Designing a nanobody against a Cajanus cajan gag domain protein

The target is the retrotransposon gag domain-containing protein from Cajanus cajan, possibly a single domain of it: MTLEKFDGTTDPEEHLDAFVTQISLYTDDEAIMCKVFPTSLRGPALNWFTRLPPGSVDSFTTLSSRFVIQFATSRPHQLTSIALINIRQEKKESLRTFMERFGKMTLSIRNLDPAVAMHHLTTALRGF

The starting binder is a nanobody (VHH), numbered sequentially along its chain: EVQLVESGGGLVQAGGSLRLSCVASGITIENNVMAWYRQPPGNERDWVATILRGITLYADSVKGRFTVSRDNAKNTLYLQMNSLEPEDTATYYCWDINNGIWGQGTLVTVSS

Predicted complex (target, then binder):
């Protein structure tokens, strides 16, 4: 597998796209994709993956969302984590569409604690 | 108790070979995604090889020189390292990704 390793200093969405392209040659099984994902990581990103509780990530969609949230870089017009309080999954919004909106917002928040992001994600999903 | 125990590390001259073993106890590794990582002195832990079902994956730096395999009867993961270079000097760790368990590591030193 030929892929530049992600260490937390580059664009996490570009890395995910590259990883999915490579892994599609071997499998479409999301559980396997999650377990192969660390082969694409090093440094702080690998450390982050190793700290995930065993069994806490059973879909690549969930892993991808956490990864983007964790490694979002600051943007010139930064938001604070308080901006996450107002984001909610809408009645007719698919989970995929909502996760894209949520992920884009977290990329604009510097030094976002993963636990804080996770708390807001769970309160933002429909039915909360 | 669940654990992974690596062995087979040591000092070897450049161009030499070593075979590392990772013996699992308390779990069965046959159907798990297992990997080898290495941490060079003063550096971060880097991926070496992964085995899943009938598929093996290798980092470009070791492809063609290293072979990962497993012996299900012995519940053991192996890393055969050939044509060793000084840049292969590191502590080598096995990882059961399914269970989130690392071994303690075994030191490999390759002298020029």
């Amino acid at each position: 597998m030929t892929l530049e390793k992600f260490d937390g200093t580059t664009d996490p969405e570009e890395h995910l796209d590259a990883f999915v392209t490579q892994i599609s040659l071997y499998t479409d099984d999301e559980a396997i994709m999650c377990k192969v994902f660390p082969t694409s990581l090093r440094g702080p990103a690998l450390n982050w993956f190793t700290r995930l509780p065993p069994g806490s990530v059973d879909s690549f969609t969930t892993l991808s969302s956490r990864f983007v949230i964790q490694f979002a870089t600051s943007r010139p017009h930064q938001l604070t984590s308080i901006a996450l309080i107002n984001i909610r999954q809408e009645k007719k919004e698919s989970l995929r569409t909502f996760m894209e909106r949520f992920g884009k917002m977290t990329l604009s928040i510097r030094n976002l604690d993963p636990a804080v992001a996770m708390h807001h994600l769970t309160t933002a999903l429909r039915g909360f | 108790e669940v654990q992974l125990v690596e062995s087979g590390g040591g000092l070897v001259q450049a161009g030499g070979s070593l075979r590392l073993s990772c013996v699992a106890s308390g779990i069965t590794i046959e159907n798990n995604v297992m990997a080898w990582y290495r941490q060079p002195p003063g550096n971060e832990r880097d991926w070496v090889a992964t085995i899943l079902r009938g598929i093996t994956l290798y980092a470009d730096s070791v492809k063609g020189r290293f072979t990962v395999s497993r012996d299900n009867a012995k519940n053991t993961l192996y890393l055969q390292m050939n044509s060793l270079e000084p840049e292969d000097t590191a502590t080598y760790y096995c990882w059961d990704i399914n269970n989130g368990i690392w071994g303690q590591g075994t030191l490999v030193t390759v002298s020029s």

Every structure and every effect on binding described here is a computed estimate, and none has been measured.

1. Does the L57F/W95A variant outperform the starting design in predicted binding? Result: No, it underperforms by a wide margin. In the starting binder, Leu57 in CDR2 rests against target Tyr26, while Trp95 in CDR3 spans target Pro38, Leu46, Phe49 and Thr50. The variant has no reliably predicted binding position. Replacing a broad indole ring with a methyl group probably leaves that largely hydrophobic patch uncovered, although the two substitutions cannot be separated here. The starting design remains the running best.

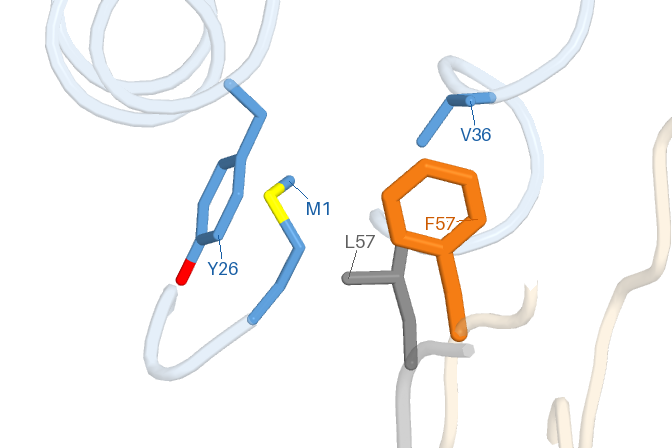
The L57F substitution near target Met1, Tyr26 and Val36, with the old side chain in gray, the new one in orange and target residues in blue. Throughout, dashed lines are the polar contacts of just the one model drawn; the text follows the consensus of the predictions, so the two can differ.

2. Consider N98Y. Does it raise, lower, or preserve predicted binding to the target? Result: It lowers it sharply. The binder's Asn98, in CDR3, lies against target Lys35. With tyrosine there, the nanobody cannot be placed on the target with any confidence. A large aromatic ring may be too much for a site that accommodates a short polar side chain. Asn98 stays.

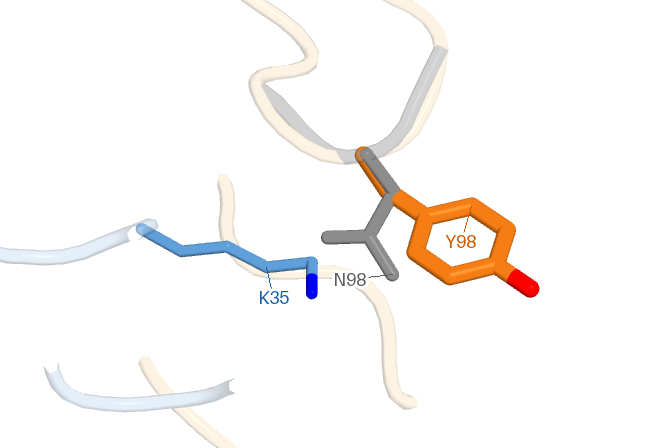
N98Y beside target Lys35, with the variant laid onto the earlier design's pose.

3. What's the predicted binding verdict on L57P/Y58R? Result: Unfavorable, with much weaker binding expected. Both substitutions are in CDR2. Leu57 meets target Tyr26, whereas proline makes no consistent contact with the target. Position 58 only grazes target Met1, as either tyrosine or arginine. Lost hydrophobic contact and proline's constraint on the backbone are plausible causes, but the arginine may contribute too. Neither substitution is kept.

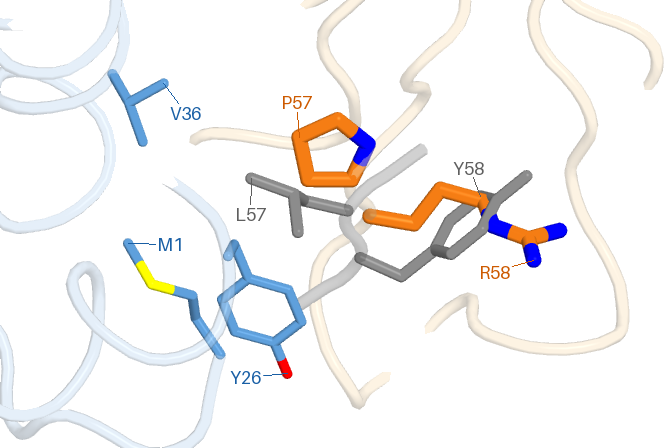
L57P/Y58R, shown with target Met1, Tyr26 and Val36.

4. Does the N98H variant outperform the running best in predicted binding? Result: No, it falls far short. The CDR3 asparagine that lies against target Lys35 becomes histidine, and again no trustworthy arrangement of the complex emerges. Histidine is smaller than tyrosine, but both are rigid rings and neither ordinarily offers the lysine a negative charge. Together, the two variants suggest that rings suit this position poorly. The running best is unchanged.

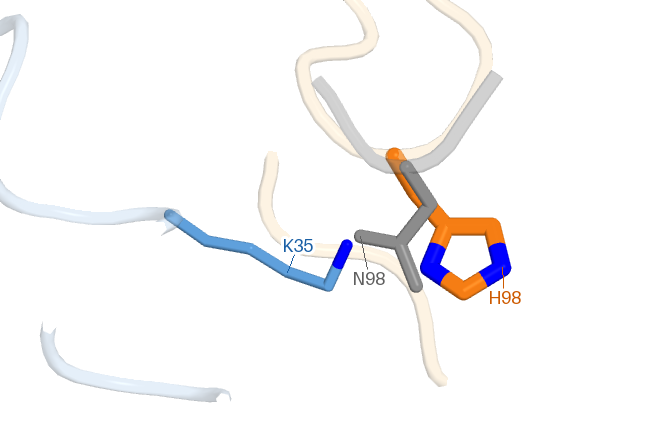
N98H next to target Lys35.

5. Consider I97V/N98D. Does it raise, lower, or preserve predicted binding? Result: It raises it. Both CDR3 positions touch target Lys35 before and after the change. Valine keeps that contact with one carbon fewer than isoleucine. Aspartate is about the size of asparagine but negatively charged, and it adds a salt bridge to the lysine. That charge pairing is the likeliest source of the gain, though neither substitution is tested alone. This variant becomes the running best.

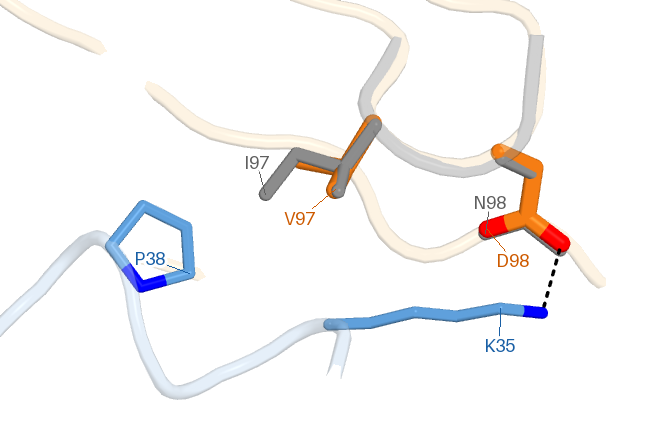
I97V/N98D, shown with target Lys35 and Pro38.

6. What's the predicted binding verdict on V33Q? Result: Unfavorable, by a large margin. The binder's Val33, in CDR1, also sits against target Lys35, and the glutamine variant yields no dependable model of the complex. Lysine has a hydrocarbon stem beneath its charged tip, which a compact nonpolar neighbor can cover. The longer, polar glutamine presumably fits that role badly. Val33 is retained.

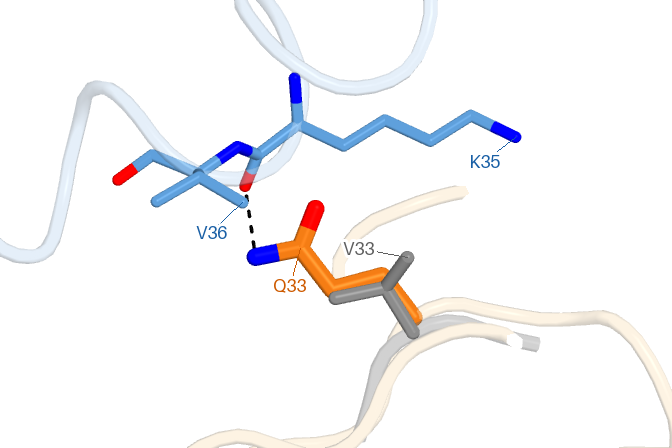
V33Q near target Lys35 and Val36.

7. Does the L57F variant outperform the running best in predicted binding? Result: No, it underperforms. In the running best, CDR2's Leu57 touches target Met1, Tyr26 and Val36. Phenylalanine keeps the first two and reaches Ile23, but gives up Val36, so the flat ring may fit this hydrophobic surface less well. The setback is milder than in variant 1, which points toward W95A as the larger problem there, although the backgrounds differ. Leu57 stays.

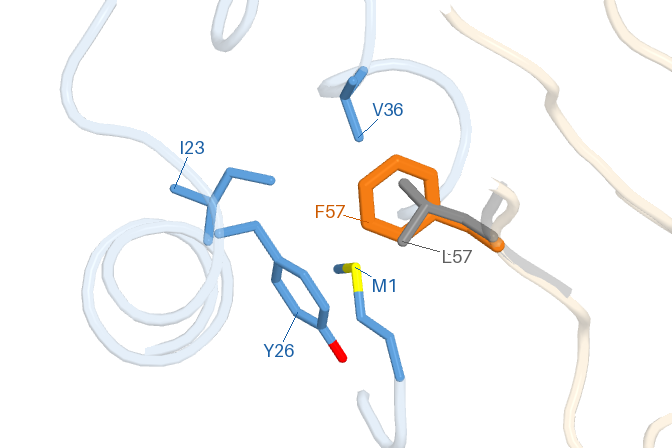
L57F among target Met1, Ile23, Tyr26 and Val36.

8. Consider N99S. Does it raise, lower, or preserve predicted binding? Result: It raises it. This CDR3 position is at the edge of the interface, where asparagine and serine alike only brush target Pro54. Elsewhere, the binder's framework Asp60 gains a hydrogen bond to target Thr2. The local contacts do not explain the improvement, and the smaller side chain may act indirectly by letting the nanobody settle a little differently. Ser99 joins Val97 and Asp98 in the running best.

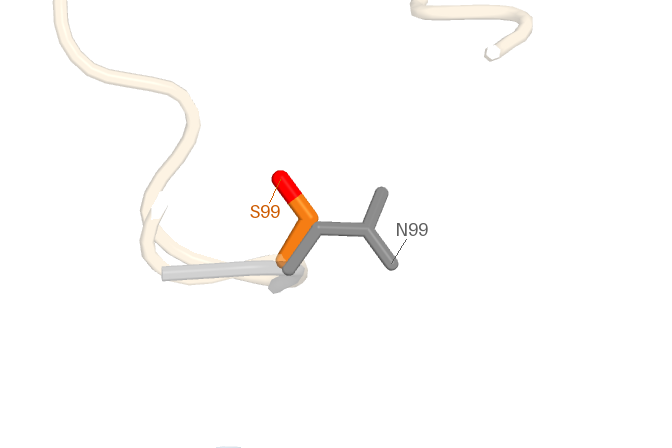
N99S, with no target residue close enough to be drawn.

9. What's the predicted binding verdict on R53K? Result: Indifferent, with no real change. Neither arginine nor lysine at this CDR2 position maintains contact with the target. The substitution exchanges one long, positively charged side chain for another where the interface seems to ask little of either. The running best keeps Arg53.

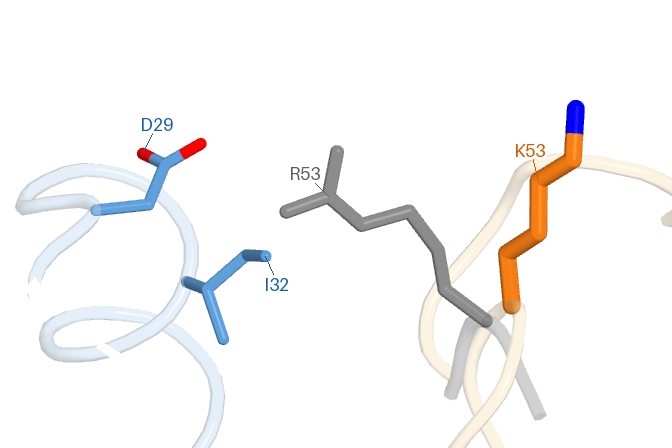
R53K, shown with target Asp29 and Ile32.

10. Does the L52A variant outperform the running best in predicted binding? Result: Yes, it outperforms. Leu52 in CDR2 presses against target Ile32, which alanine hardly reaches, and the binder's framework Glu44 also loses its contact with target Gly43. These losses do not account for a gain. One possibility is that leucine crowds this spot and a smaller residue lets the remaining surfaces fit together better. Ala52 is carried forward.

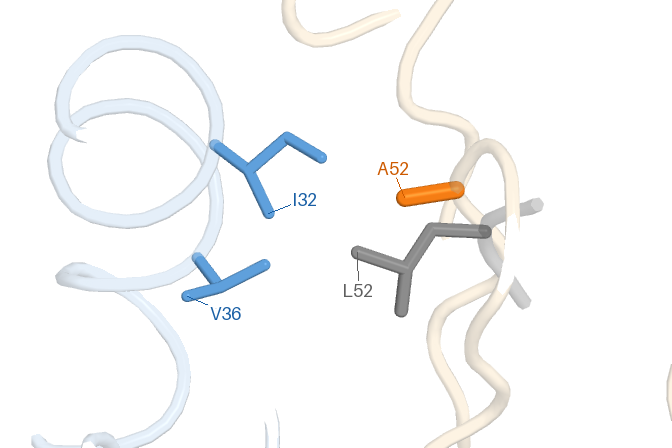
L52A near target Ile32 and Val36.

11. Consider I55V. Does it raise, lower, or preserve predicted binding? Result: It preserves it. The binder's Ile55, in CDR2, leans on target Tyr26, and valine does the same. Both side chains are branched and nonpolar, and the extra carbon of isoleucine appears unnecessary for meeting the aromatic ring. With no clear gain, Ile55 remains.

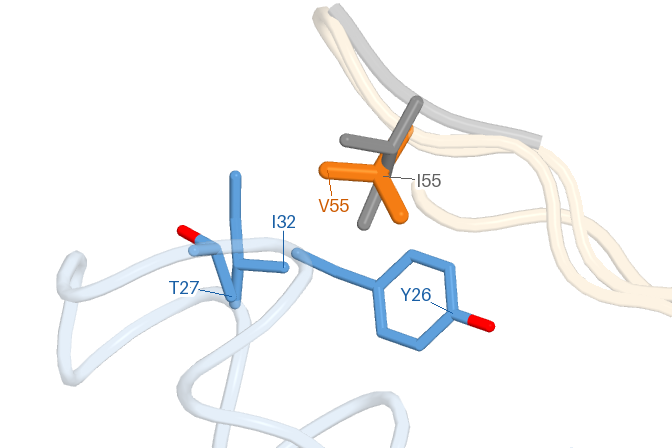
I55V beside target Tyr26, Thr27 and Ile32.

12. What's the predicted binding verdict on R53I? Result: Indifferent, with binding about the same. In the current running best, CDR2's Arg53 makes only glancing contact with target Ile32, as does the isoleucine that replaces it. Removing the charge and adding a hydrophobic side chain achieves little, probably because the position is too peripheral to bury it. The substitution is not adopted.

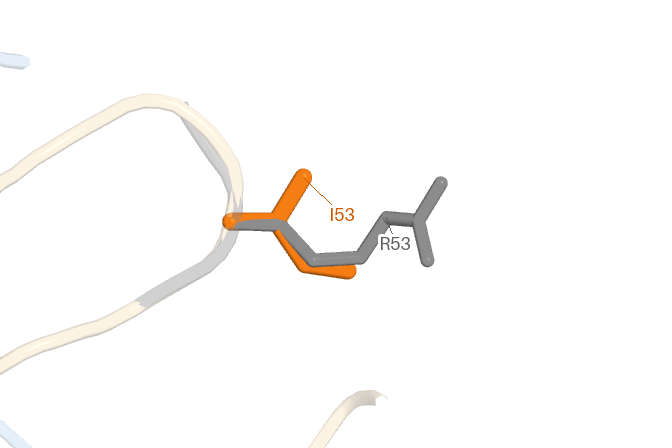
R53I, with no target residue near enough to appear.

13. Does the V33Q variant outperform the running best in predicted binding, now that Ala52 and Ser99 are present? Result: No, it underperforms severely. Val33 in CDR1 still contacts target Lys35, and glutamine again leaves the placement of the nanobody uncertain. The same outcome in two backgrounds strengthens the inference that this site favors a compact nonpolar residue. Val33 stays.

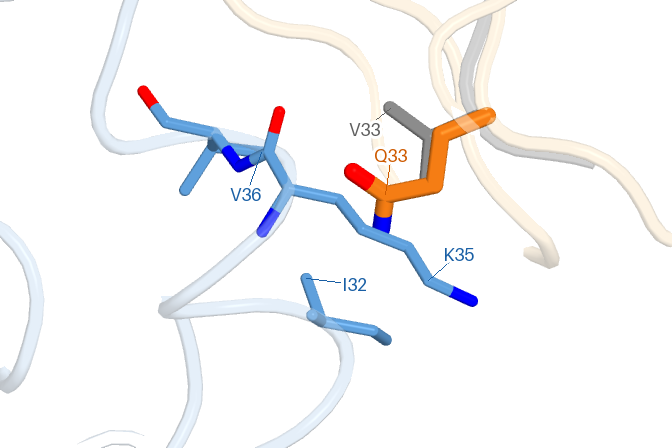
V33Q near target Ile32, Lys35 and Val36, with the variant laid onto the earlier design's pose.

14. Consider I55L. Does it raise, lower, or preserve predicted binding? Result: It preserves it. Leucine branches at a different point from isoleucine, yet keeps the CDR2 contact with target Tyr26. Since valine does so too, the tyrosine seems to accept an aliphatic partner here without much regard for its exact shape. The running best keeps Ile55.

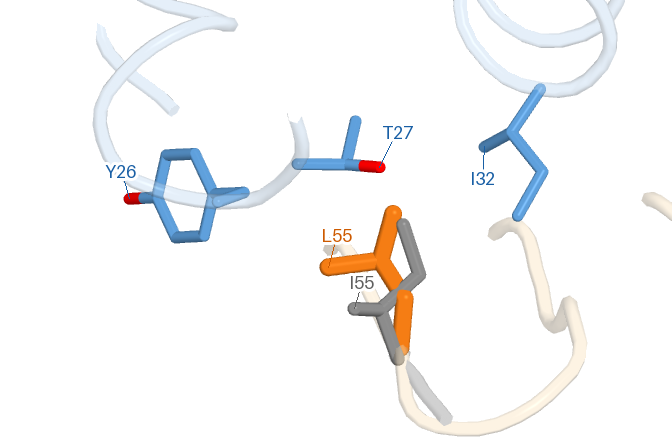
I55L beside target Tyr26, Thr27 and Ile32.

15. What's the predicted binding verdict on R53P/L57F? Result: Indifferent, with no real change. In CDR2, proline skims target Ile32 just as Arg53 does. Leu57 here contacts target Tyr26 and Val36, and phenylalanine keeps both while adding Met1 and Ile23. Retaining Val36 may be why the loss in variant 7 does not recur, but the proline and the changed background could also matter. The wider contact brings no clear benefit, and neither substitution is kept.

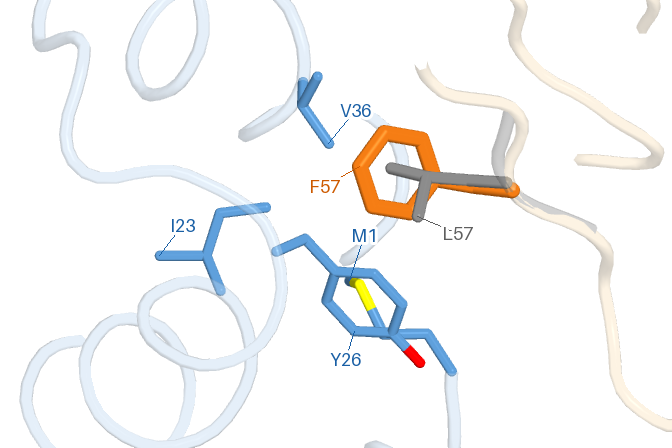
The L57F substitution of this variant among target Met1, Ile23, Tyr26 and Val36.

16. Does the L57Y/S99R variant outperform the running best in predicted binding? Result: No, it underperforms. Tyrosine at CDR2 position 57 keeps leucine's contacts with target Tyr26 and Val36 and adds Met1. In CDR3, arginine loses the faint contact that Ser99 has with target Pro54. The binder's Ala52 and Arg53 now rest against target Ile32, while its Ile55 comes away from target Tyr26. The larger ring may shift CDR2, or the long, charged arginine may undo the benefit of serine, and this pair cannot distinguish the two. Neither is adopted.

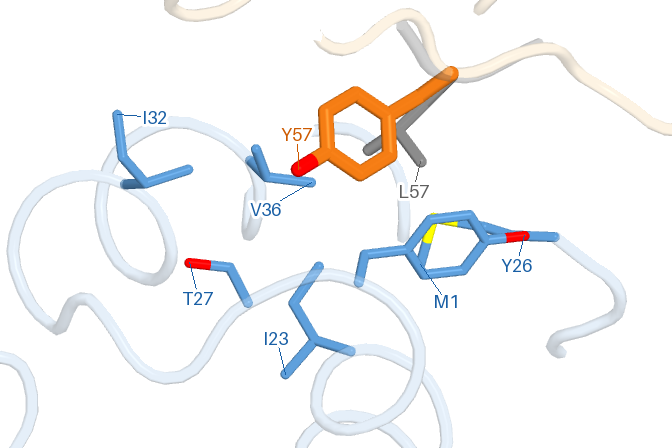
The L57Y substitution, shown with target Met1, Ile23, Tyr26, Thr27, Ile32 and Val36.

The best design overall is variant 10, which carries L52A/I97V/N98D/N99S. It is predicted to bind far better than the starting design, and its interface is modelled with confidence.

Its sequence is: EVQLVESGGGLVQAGGSLRLSCVASGITIENNVMAWYRQPPGNERDWVATIARGITLYADSVKGRFTVSRDNAKNTLYLQMNSLEPEDTATYYCWDVDSGIWGQGTLVTVSS

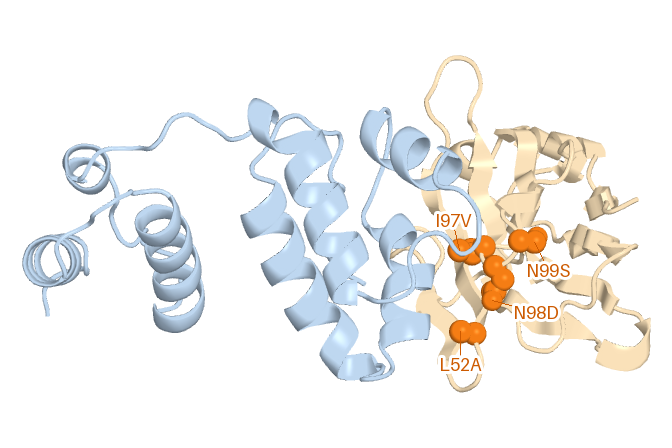
The whole final complex, with the target in pale blue, the binder in pale orange and the side chains that differ from the start as orange spheres.

For this target, the predictions favor a binder that surrounds target Lys35 with compact side chains: nonpolar Val33 and Val97, and an acidic Asp98 to pair with its charge. They also favor keeping the large aromatic Trp95 over target Pro38, Phe49 and Thr50, though its only replacement is tested as part of a pair. Around target Tyr26, aliphatic residues serve well, with isoleucine, valine or leucine at binder position 55 and leucine at 57, where it also reaches target Val36.

Several other contacts complete the modelled interface, without their importance being tested individually. The binder's framework Tyr37 hydrogen-bonds to the backbone of target Pro38 and touches Leu46, while its Trp47, Asp60 and Trp102 meet target Thr39, Thr2 and Thr50, respectively. The binder's Tyr58 forms a backbone-to-backbone hydrogen bond with target Met1.

At the margins, the predictions favor small residues, alanine at binder position 52 and serine at 99, while position 53 tolerates varied chemistry. They argue most strongly against glutamine at 33 and rings at 98, and they suggest caution with alanine at 95 and proline at 57. Aromatic residues at 57 bring no predicted advantage even when they touch more of the target, so a close fit appears to matter more than added bulk.